# Nanobody Substitutions Against an AMMECR1 Domain-Containing Protein

The target is an AMMECR1 domain-containing protein from Oceanospirillales.

Target sequence: MDKEQQNALLNLAEKTIRLGCEGLKEPAISNQLTTGLGSPFTELQATFVSLHKYGELRGCIGSLEAQRSLANDIIYNAYAAAFHDHRFTPVDTTELDELEIEISVLTVPEPISADSEQELLNQLVPNIDGLIIDDNHGHRATFLPQVWEQLPAPEEFLNHLKRKAGLSGDLWPEGMQCYRYHCLAFNNRREG

Starting nanobody, numbered sequentially along the chain: QVQLQESGGGLVQAGGSLRLSCAGSGRILSFYDVAWFRQAPGKEREFVSSINGLGGTTVYRDSVKGRFTIARDNAANAVYLQMNSLKPEDTAVYYCAAIDEFGRIDYWGQGTQVTVSS

The predicted pose of the binder on its target:
Amino acid sequence: MDKEQQNALLNLAEKTIRLGCEGLKEPAISNQLTTGLGSPFTELQATFVSLHKYGELRGCIGSLEAQRSLANDIIYNAYAAAFHDHRFTPVDTTELDELEIEISVLTVPEPISADSEQELLNQLVPNIDGLIIDDNHGHRATFLPQVWEQLPAPEEFLNHLKRKAGLSGDLWPEGMQCYRYHCLAFNNRREG
Amino acid sequence: QVQLQESGGGLVQAGGSLRLSCAGSGRILSFYDVAWFRQAPGKEREFVSSINGLGGTTVYRDSVKGRFTIARDNAANAVYLQMNSLKPEDTAVYYCAAIDEFGRIDYWGQGTQVTVSS
Repeated sequence: MDKEQQNALLNLAEKTIRLGCEGLKEPAISNQLTTGLGSPFTELQATFVSLHKYGELRGCIGSLEAQRSLANDIIYNAYAAAFHDHRFTPVDTTELDELEIEISVLTVPEPISADSEQELLNQLVPNIDGLIIDDNHGHRATFLPQVWEQLPAPEEFLNHLKRKAGLSGDLWPEGMQCYRYHCLAFNNRREG
Repeated sequence: QVQLQESGGGLVQAGGSLRLSCAGSGRILSFYDVAWFRQAPGKEREFVSSINGLGGTTVYRDSVKGRFTIARDNAANAVYLQMNSLKPEDTAVYYCAAIDEFGRIDYWGQGTQVTVSS
């Protein structure tokens, strides 16, 4: 995805929030902004949209699974981050010029072939890999790549992910399914 | 099944303090963003404060900033909201919620009443 495509997605998010402040609802915004778009904007992709104001989080909504086109997922998540992130009040018109928008585009998760916990640990790439684990018995969890900043050691990263899934840190269930994915992040911060 | 239980509400005089607790069972709250919301009679539920799961970063509604402090106690599997300098306009039912990394609310608590008399 080149810089021009990244800027187009950032503009899409910005326009979505602006139209939402004017009173349009997400379906109408989607219809207005996606007409005539082609590849890659029409391909199924999962995204995150993060909003910051003066360096502090203002909203952040995302998708793990690719259930919408790239353009529609960005519109959905930008709208939700601005107006339906329950951690914050809705964005208003006076805030629009102060918002910093960050978009992350997620790759489709790919299976990791690993017959043991140690084999998985040997394959993980810190600061790059997002990881999904699923034992198919109700213990499923994921960490985004940014979690490595807080948990840089692969053993700690995986141990905490297992606990998030509801497993003991010393268990490795037979038949554990593992998937990796990556994020491409870009933003509209000025300057530097 | 994850259950969230709020406690610590009650009647307090203006200028007073209360400490609300949001205790988790069934899941470890340290992996969730936890947020406090409140709903006054006849009004919509509004955000009060949140604390993120791993980093401990806190967010506050402007009207409570400097008066309320949110904190996490992972050993107790709980999140607390310390409310100081309470005003009558803080009167509401307070709810905690567990929010996943995608910004979706997975679980709500049942609520605890806070009443601030003038």

All structures here, and all gains, losses and ties, are computed rather than measured.

## 1. S50R

The binder's S50, in CDR2, rests against target R87. What does S50R do?

The substitution is predicted to be deleterious. The binder has no reliable placement, perhaps because a long, positive side chain crowds and repels R87.

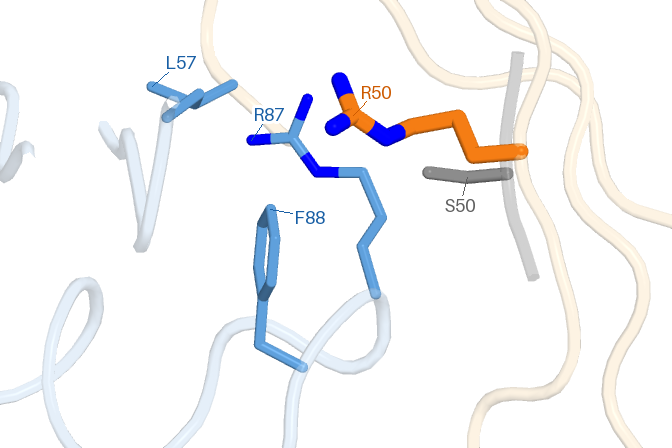
S50R near target L57, R87 and F88, with the old side chain gray, the new one orange and target residues blue. These views use one predicted model apiece and draw its polar contacts as dashes; some don't hold up in repeat predictions, and the text doesn't count them.

## 2. F102L

F102, in CDR3, contacts target F48, G62, S63, L64 and T142, and its backbone hydrogen-bonds to that of G62. How does F102L fare?

This variant is predicted to bind worse. Its position on the target is uncertain, but the shorter, branched leucine may fit this surface poorly.

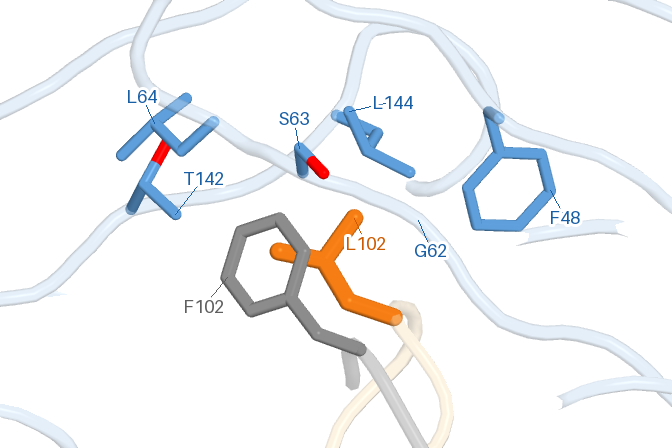
F102L with target F48, G62, L64 and T142.

## 3. S50E

What if S50E places a negative charge where serine touches target R87?

It is predicted to destabilize the complex, and no dependable binding mode emerges. Since both charges fare poorly, limited room is a plausible cause.

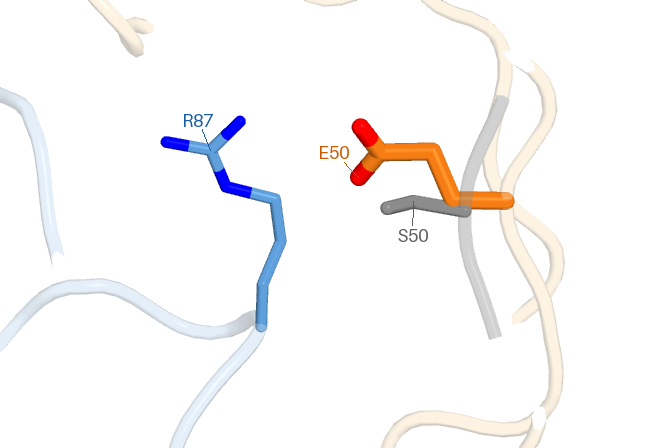
S50E beside target R87.

## 4. F102R

F102 covers the target patch around F48, G62 and L64. What follows from F102R?

The variant is predicted to bind better and becomes the best design so far. R102 keeps the backbone bond and touches G62 and L64, while binder E101 also reaches L64. Arginine's flexible stem may suit this surface, though the reduced contacts at 102 do not themselves explain the gain.

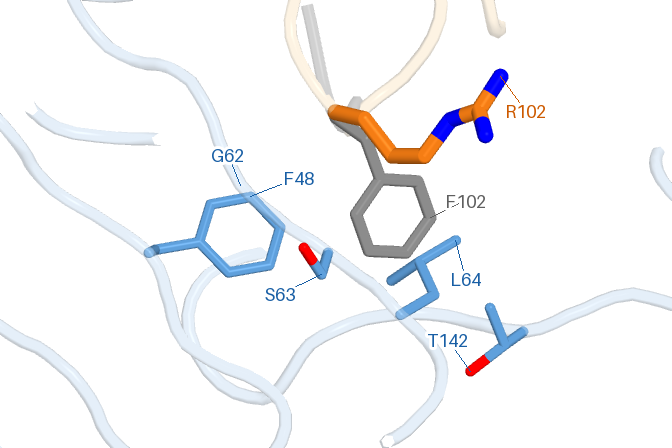
F102R with target F48, G62, S63 and L64.

## 5. R27V+R102S+R104M

R27, in CDR1, hydrogen-bonds to the backbone of target K164. In CDR3, R102 lies against target G62 and L64, and R104 touches and hydrogen-bonds to target Y76. What is the effect of R27V+R102S+R104M?

Together they are predicted to be deleterious. V27 and M104 make no lasting contact, and S102 retains only the backbone bond to G62. Any of these losses could contribute.

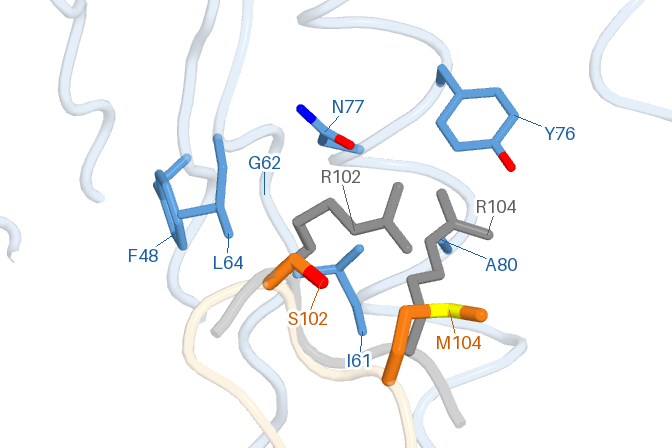
R102S and R104M with target G62, L64 and Y76.

## 6. I28S+N52W+L54Y

I28, in CDR1, touches target R163. In CDR2, N52 has no persistent contact, and L54 meets target Q150 and L151. How does I28S+N52W+L54Y compare with the best design so far?

It is predicted to bind worse. S28 leaves R163, W52 reaches target L57, and Y54 meets target F143 and Q150. Binder F31 loses target F143 and H160, so the new rings may displace it, though no single substitution can be blamed.

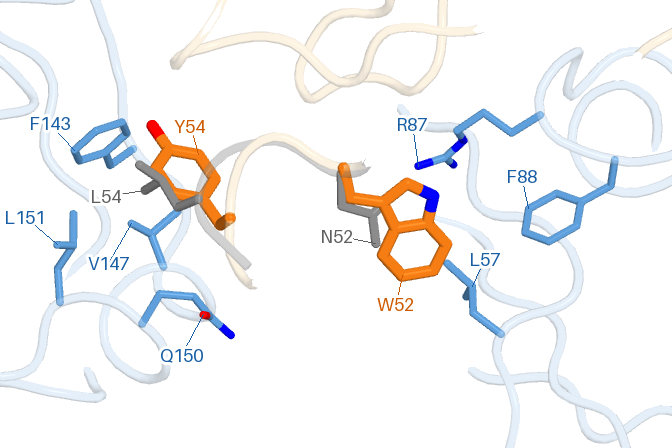
L54Y and N52W with target L57, F143, Q150 and L151.

## 7. R27K

R27 donates a hydrogen bond to the backbone of target K164. Does R27K change the outcome?

The substitution is predicted to be neutral and is not kept. K27 has no consistent target contact, which suggests that this bond contributes little.

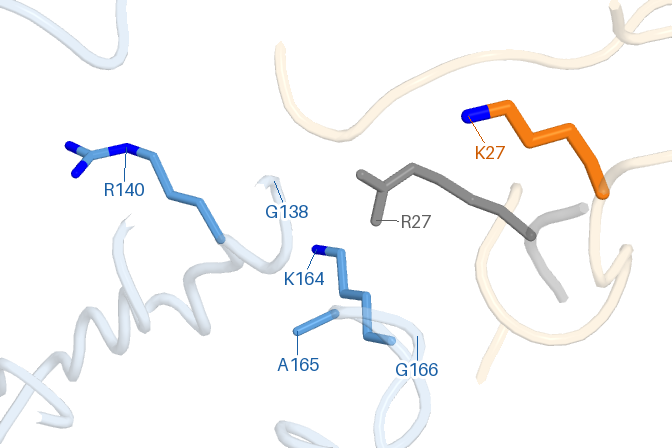
R27K near target G138, K164 and A165.

## 8. I99A+E101Y+R102N

In CDR3, I99 touches target R87, E101 contacts target L64 and forms a salt bridge with target K164, and R102 engages target G62 and L64. What does I99A+E101Y+R102N do?

This combination is predicted to destabilize the complex severely, leaving the binder's placement unresolved. Removing an acid while shortening its neighbours probably undermines the loop, but the individual effects cannot be separated.

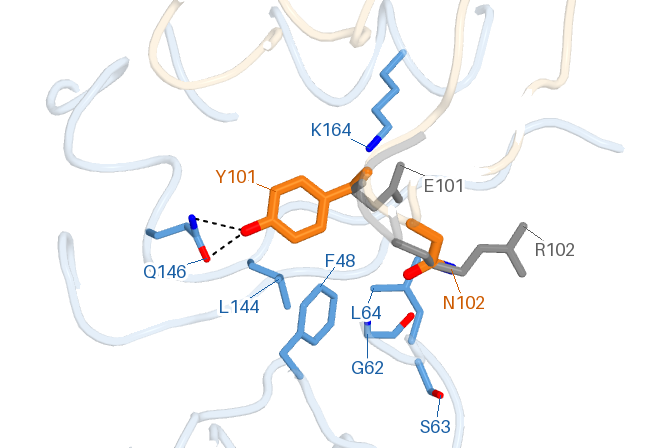
E101Y and R102N with target G62, L64 and K164.

## 9. D33S

D33, in CDR1, forms a salt bridge with target R87. What happens with D33S?

The variant is predicted to bind worse. S33 hydrogen-bonds to R87, and binder S50 presses closer to it, but these uncharged contacts apparently cannot replace the ion pair.

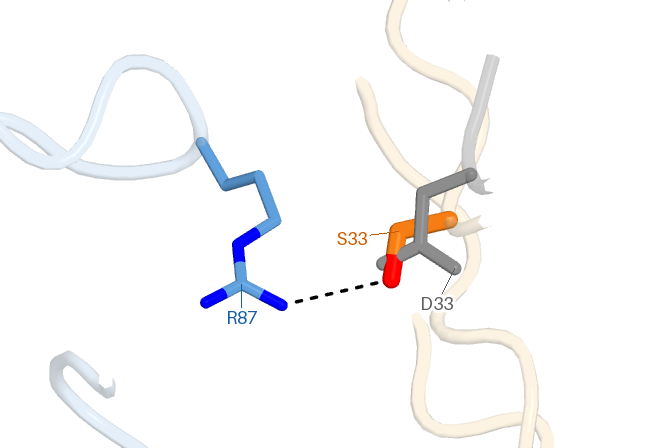
D33S beside target R87.

## 10. S50D+G103K+R104S

S50 grazes target R87, G103 in CDR3 lightly contacts target C60, I61 and R87, and R104 hydrogen-bonds to target Y76. How does S50D+G103K+R104S fare?

The set is predicted to be strongly deleterious, with no trustworthy arrangement of the complex. Crowding at 50 or 103, repulsion between lysine and R87, and removal of the Y76 partner are all possible causes.

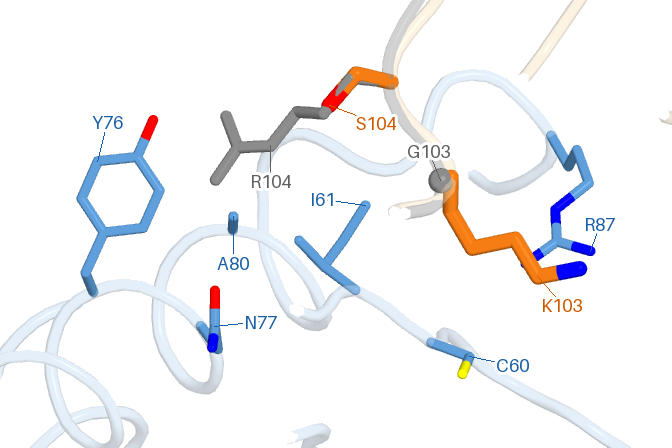
G103K and R104S with target C60, I61, Y76 and R87.

## 11. E101F

E101 touches target L64 and pairs with target K164. What comes of E101F?

Made alone, it is predicted to bind far worse, and the binder no longer settles in a clear position. Phenylalanine cannot form the salt bridge and may be too bulky. This could also account for part of the loss in variant 8, which put tyrosine here.

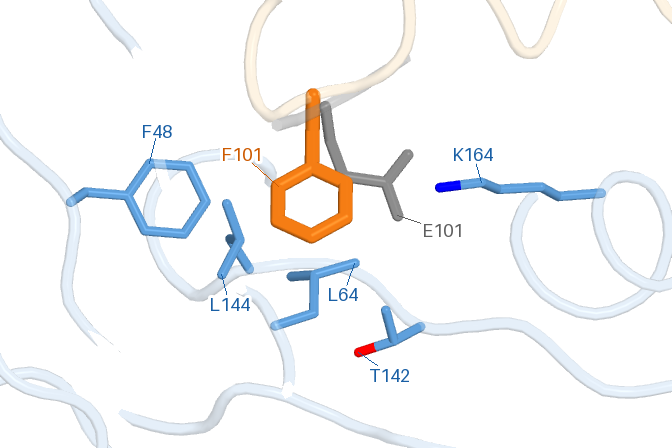
E101F laid onto the earlier design's pose, with target F48, L64 and K164.

## 12. L54Y

L54 lies against target Q150 and L151. What does L54Y do by itself?

Its effect is predicted to be neutral, so leucine stays. Y54 touches target V147 instead, apparently an even exchange. The loss in variant 6 therefore probably required at least one of the other substitutions.

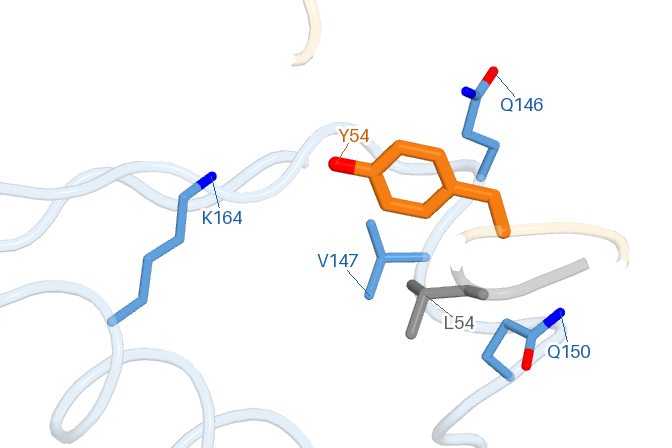
L54Y with target V147 and Q150, the old binder laid onto the new pose.

## 13. G103S

G103 just brushes target C60, I61 and R87. How does G103S affect the complex?

It is predicted to destabilize the complex greatly, and no convincing docked structure results. There may be no room for a side chain, or the loop may need backbone angles that favor glycine. Either would also fit the lysine in variant 10.

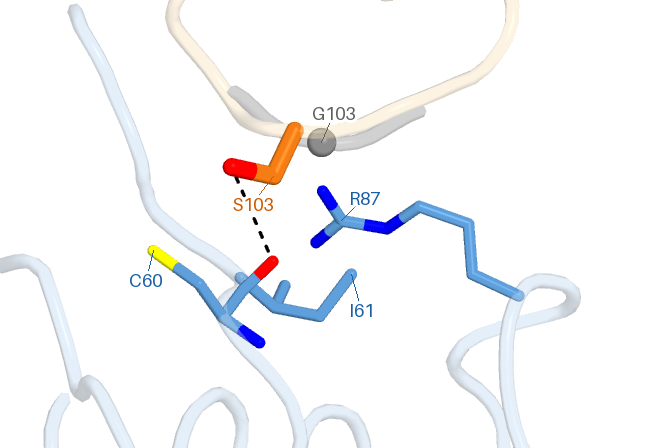
G103S with target C60, I61 and R87.

## 14. R102Y

R102 contacts target G62 and L64 and shares a backbone bond with G62. What is the effect of R102Y?

Tyrosine is predicted to be strongly deleterious, and the binding mode becomes uncertain. Phenylalanine held a defined position here, so the added hydroxyl may fit poorly, but no contacts are available to confirm this.

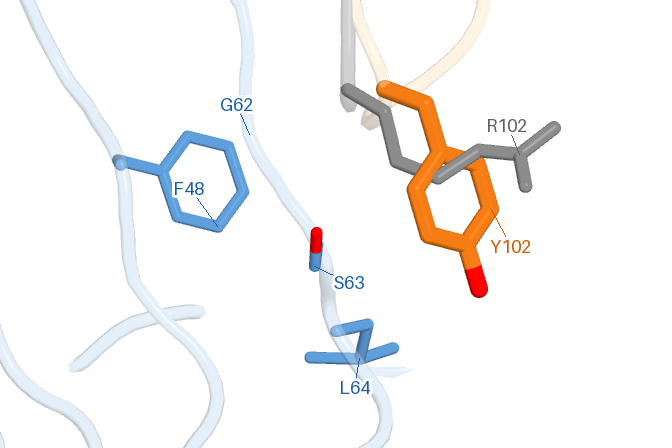
R102Y with target F48, G62, S63 and L64.

## 15. I28W

I28 leans on target R163. What does the larger ring of I28W bring?

The variant is predicted to bind about equally well and is not carried forward. W28 also touches R163 and gains no other partner, suggesting a peripheral position with spare room.

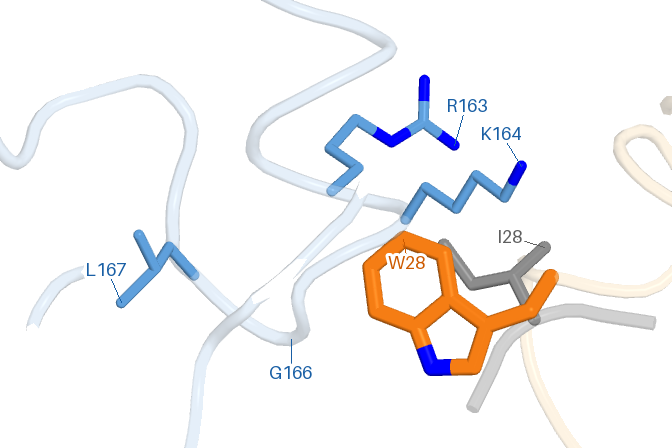
I28W near target R163 and K164.

## 16. I28Q+F31Y+G55L

I28 touches target R163, F31 in CDR1 sits against target F143, H160, R163 and K164, and G55 in CDR2 skims target Q150. How does I28Q+F31Y+G55L fare?

The combination is predicted to be beneficial and becomes the best design so far. Y31 keeps the ring's contacts and hydrogen-bonds to the side chain and backbone of H160. Q28 only grazes R163, and L55 takes over Q150 from binder L54. Binder R27 gains contacts with target G138 and A165, while binder R104 nears the like-charged target R68. The tyrosine hydroxyl is a plausible contributor, but its effect is not isolated.

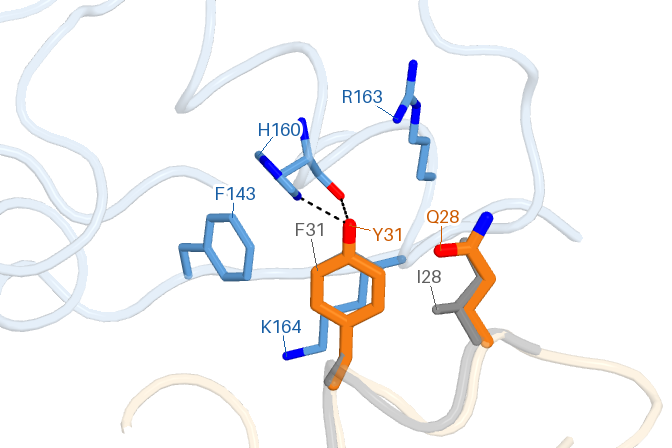
F31Y and I28Q with target F143, H160, R163 and K164.

## 17. D33E

D33 is paired with target R87. What happens when D33E lengthens the side chain?

The variant is predicted to bind far better and is now the best design so far. E33 keeps the salt bridge. Binder L54 leaves target V147 for L151 and H160 and makes a backbone hydrogen bond to target Q150, which L55 releases. Binder R104 moves away from target R68. The extra reach may preserve the ion pair while letting the loops seat more comfortably.

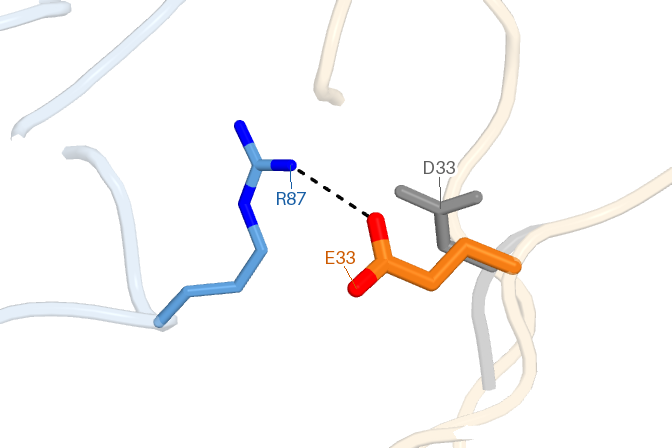
D33E beside target R87.

## 18. Y31M

Y31 contacts target F143, H160, R163 and K164 and hydrogen-bonds to H160. What does Y31M do?

Methionine is predicted to destabilize the complex substantially. M31 reaches only F143 and K164. Binder R27 loses its bond to target G138, and binder L54 loses H160, although L55 regains target Q150. The aromatic ring probably fills this site and steadies the nearby loops.

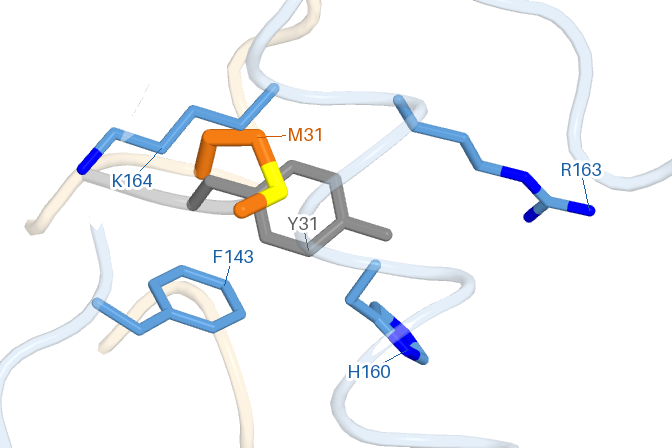
Y31M with target F143, H160, R163 and K164.

## What this target wants from a binder

The best design overall is variant 17, which carries I28Q+F31Y+D33E+G55L+F102R and is predicted to bind far better than the starting nanobody.

Final sequence: QVQLQESGGGLVQAGGSLRLSCAGSGRQLSYYEVAWFRQAPGKEREFVSSINGLLGTTVYRDSVKGRFTIARDNAANAVYLQMNSLKPEDTAVYYCAAIDERGRIDYWGQGTQVTVSS

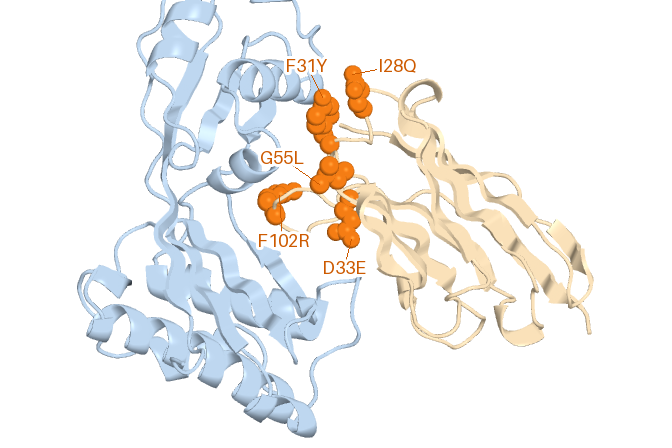
The final complex, with the target pale blue, the binder pale orange and side chains that differ from the start as orange spheres.

The predictions favor an acid at binder position 33 for target R87, with glutamate well ahead of aspartate. They favor an aromatic ring at 31 against the target's F143 and its helical H160, R163 and K164, where tyrosine can also hydrogen-bond. In CDR3, they favor E101 for the salt bridge to target K164, arginine at 102 with its backbone bonded to the target's strand residue G62, and glycine at 103.

Other modelled contacts were not shown individually to be essential. Binder F47 and I99 flank target R87, binder F37, I105 and W108 surround target H86, and binder R104 meets target Y76. Binder positions 27, 28 and 54 each tolerated a substitution.

The predictions argue against larger, charged residues in place of the binder's S50, a side chain at 103, leucine or tyrosine at 102, and giving up the ring at 31 or the acid at either 33 or 101.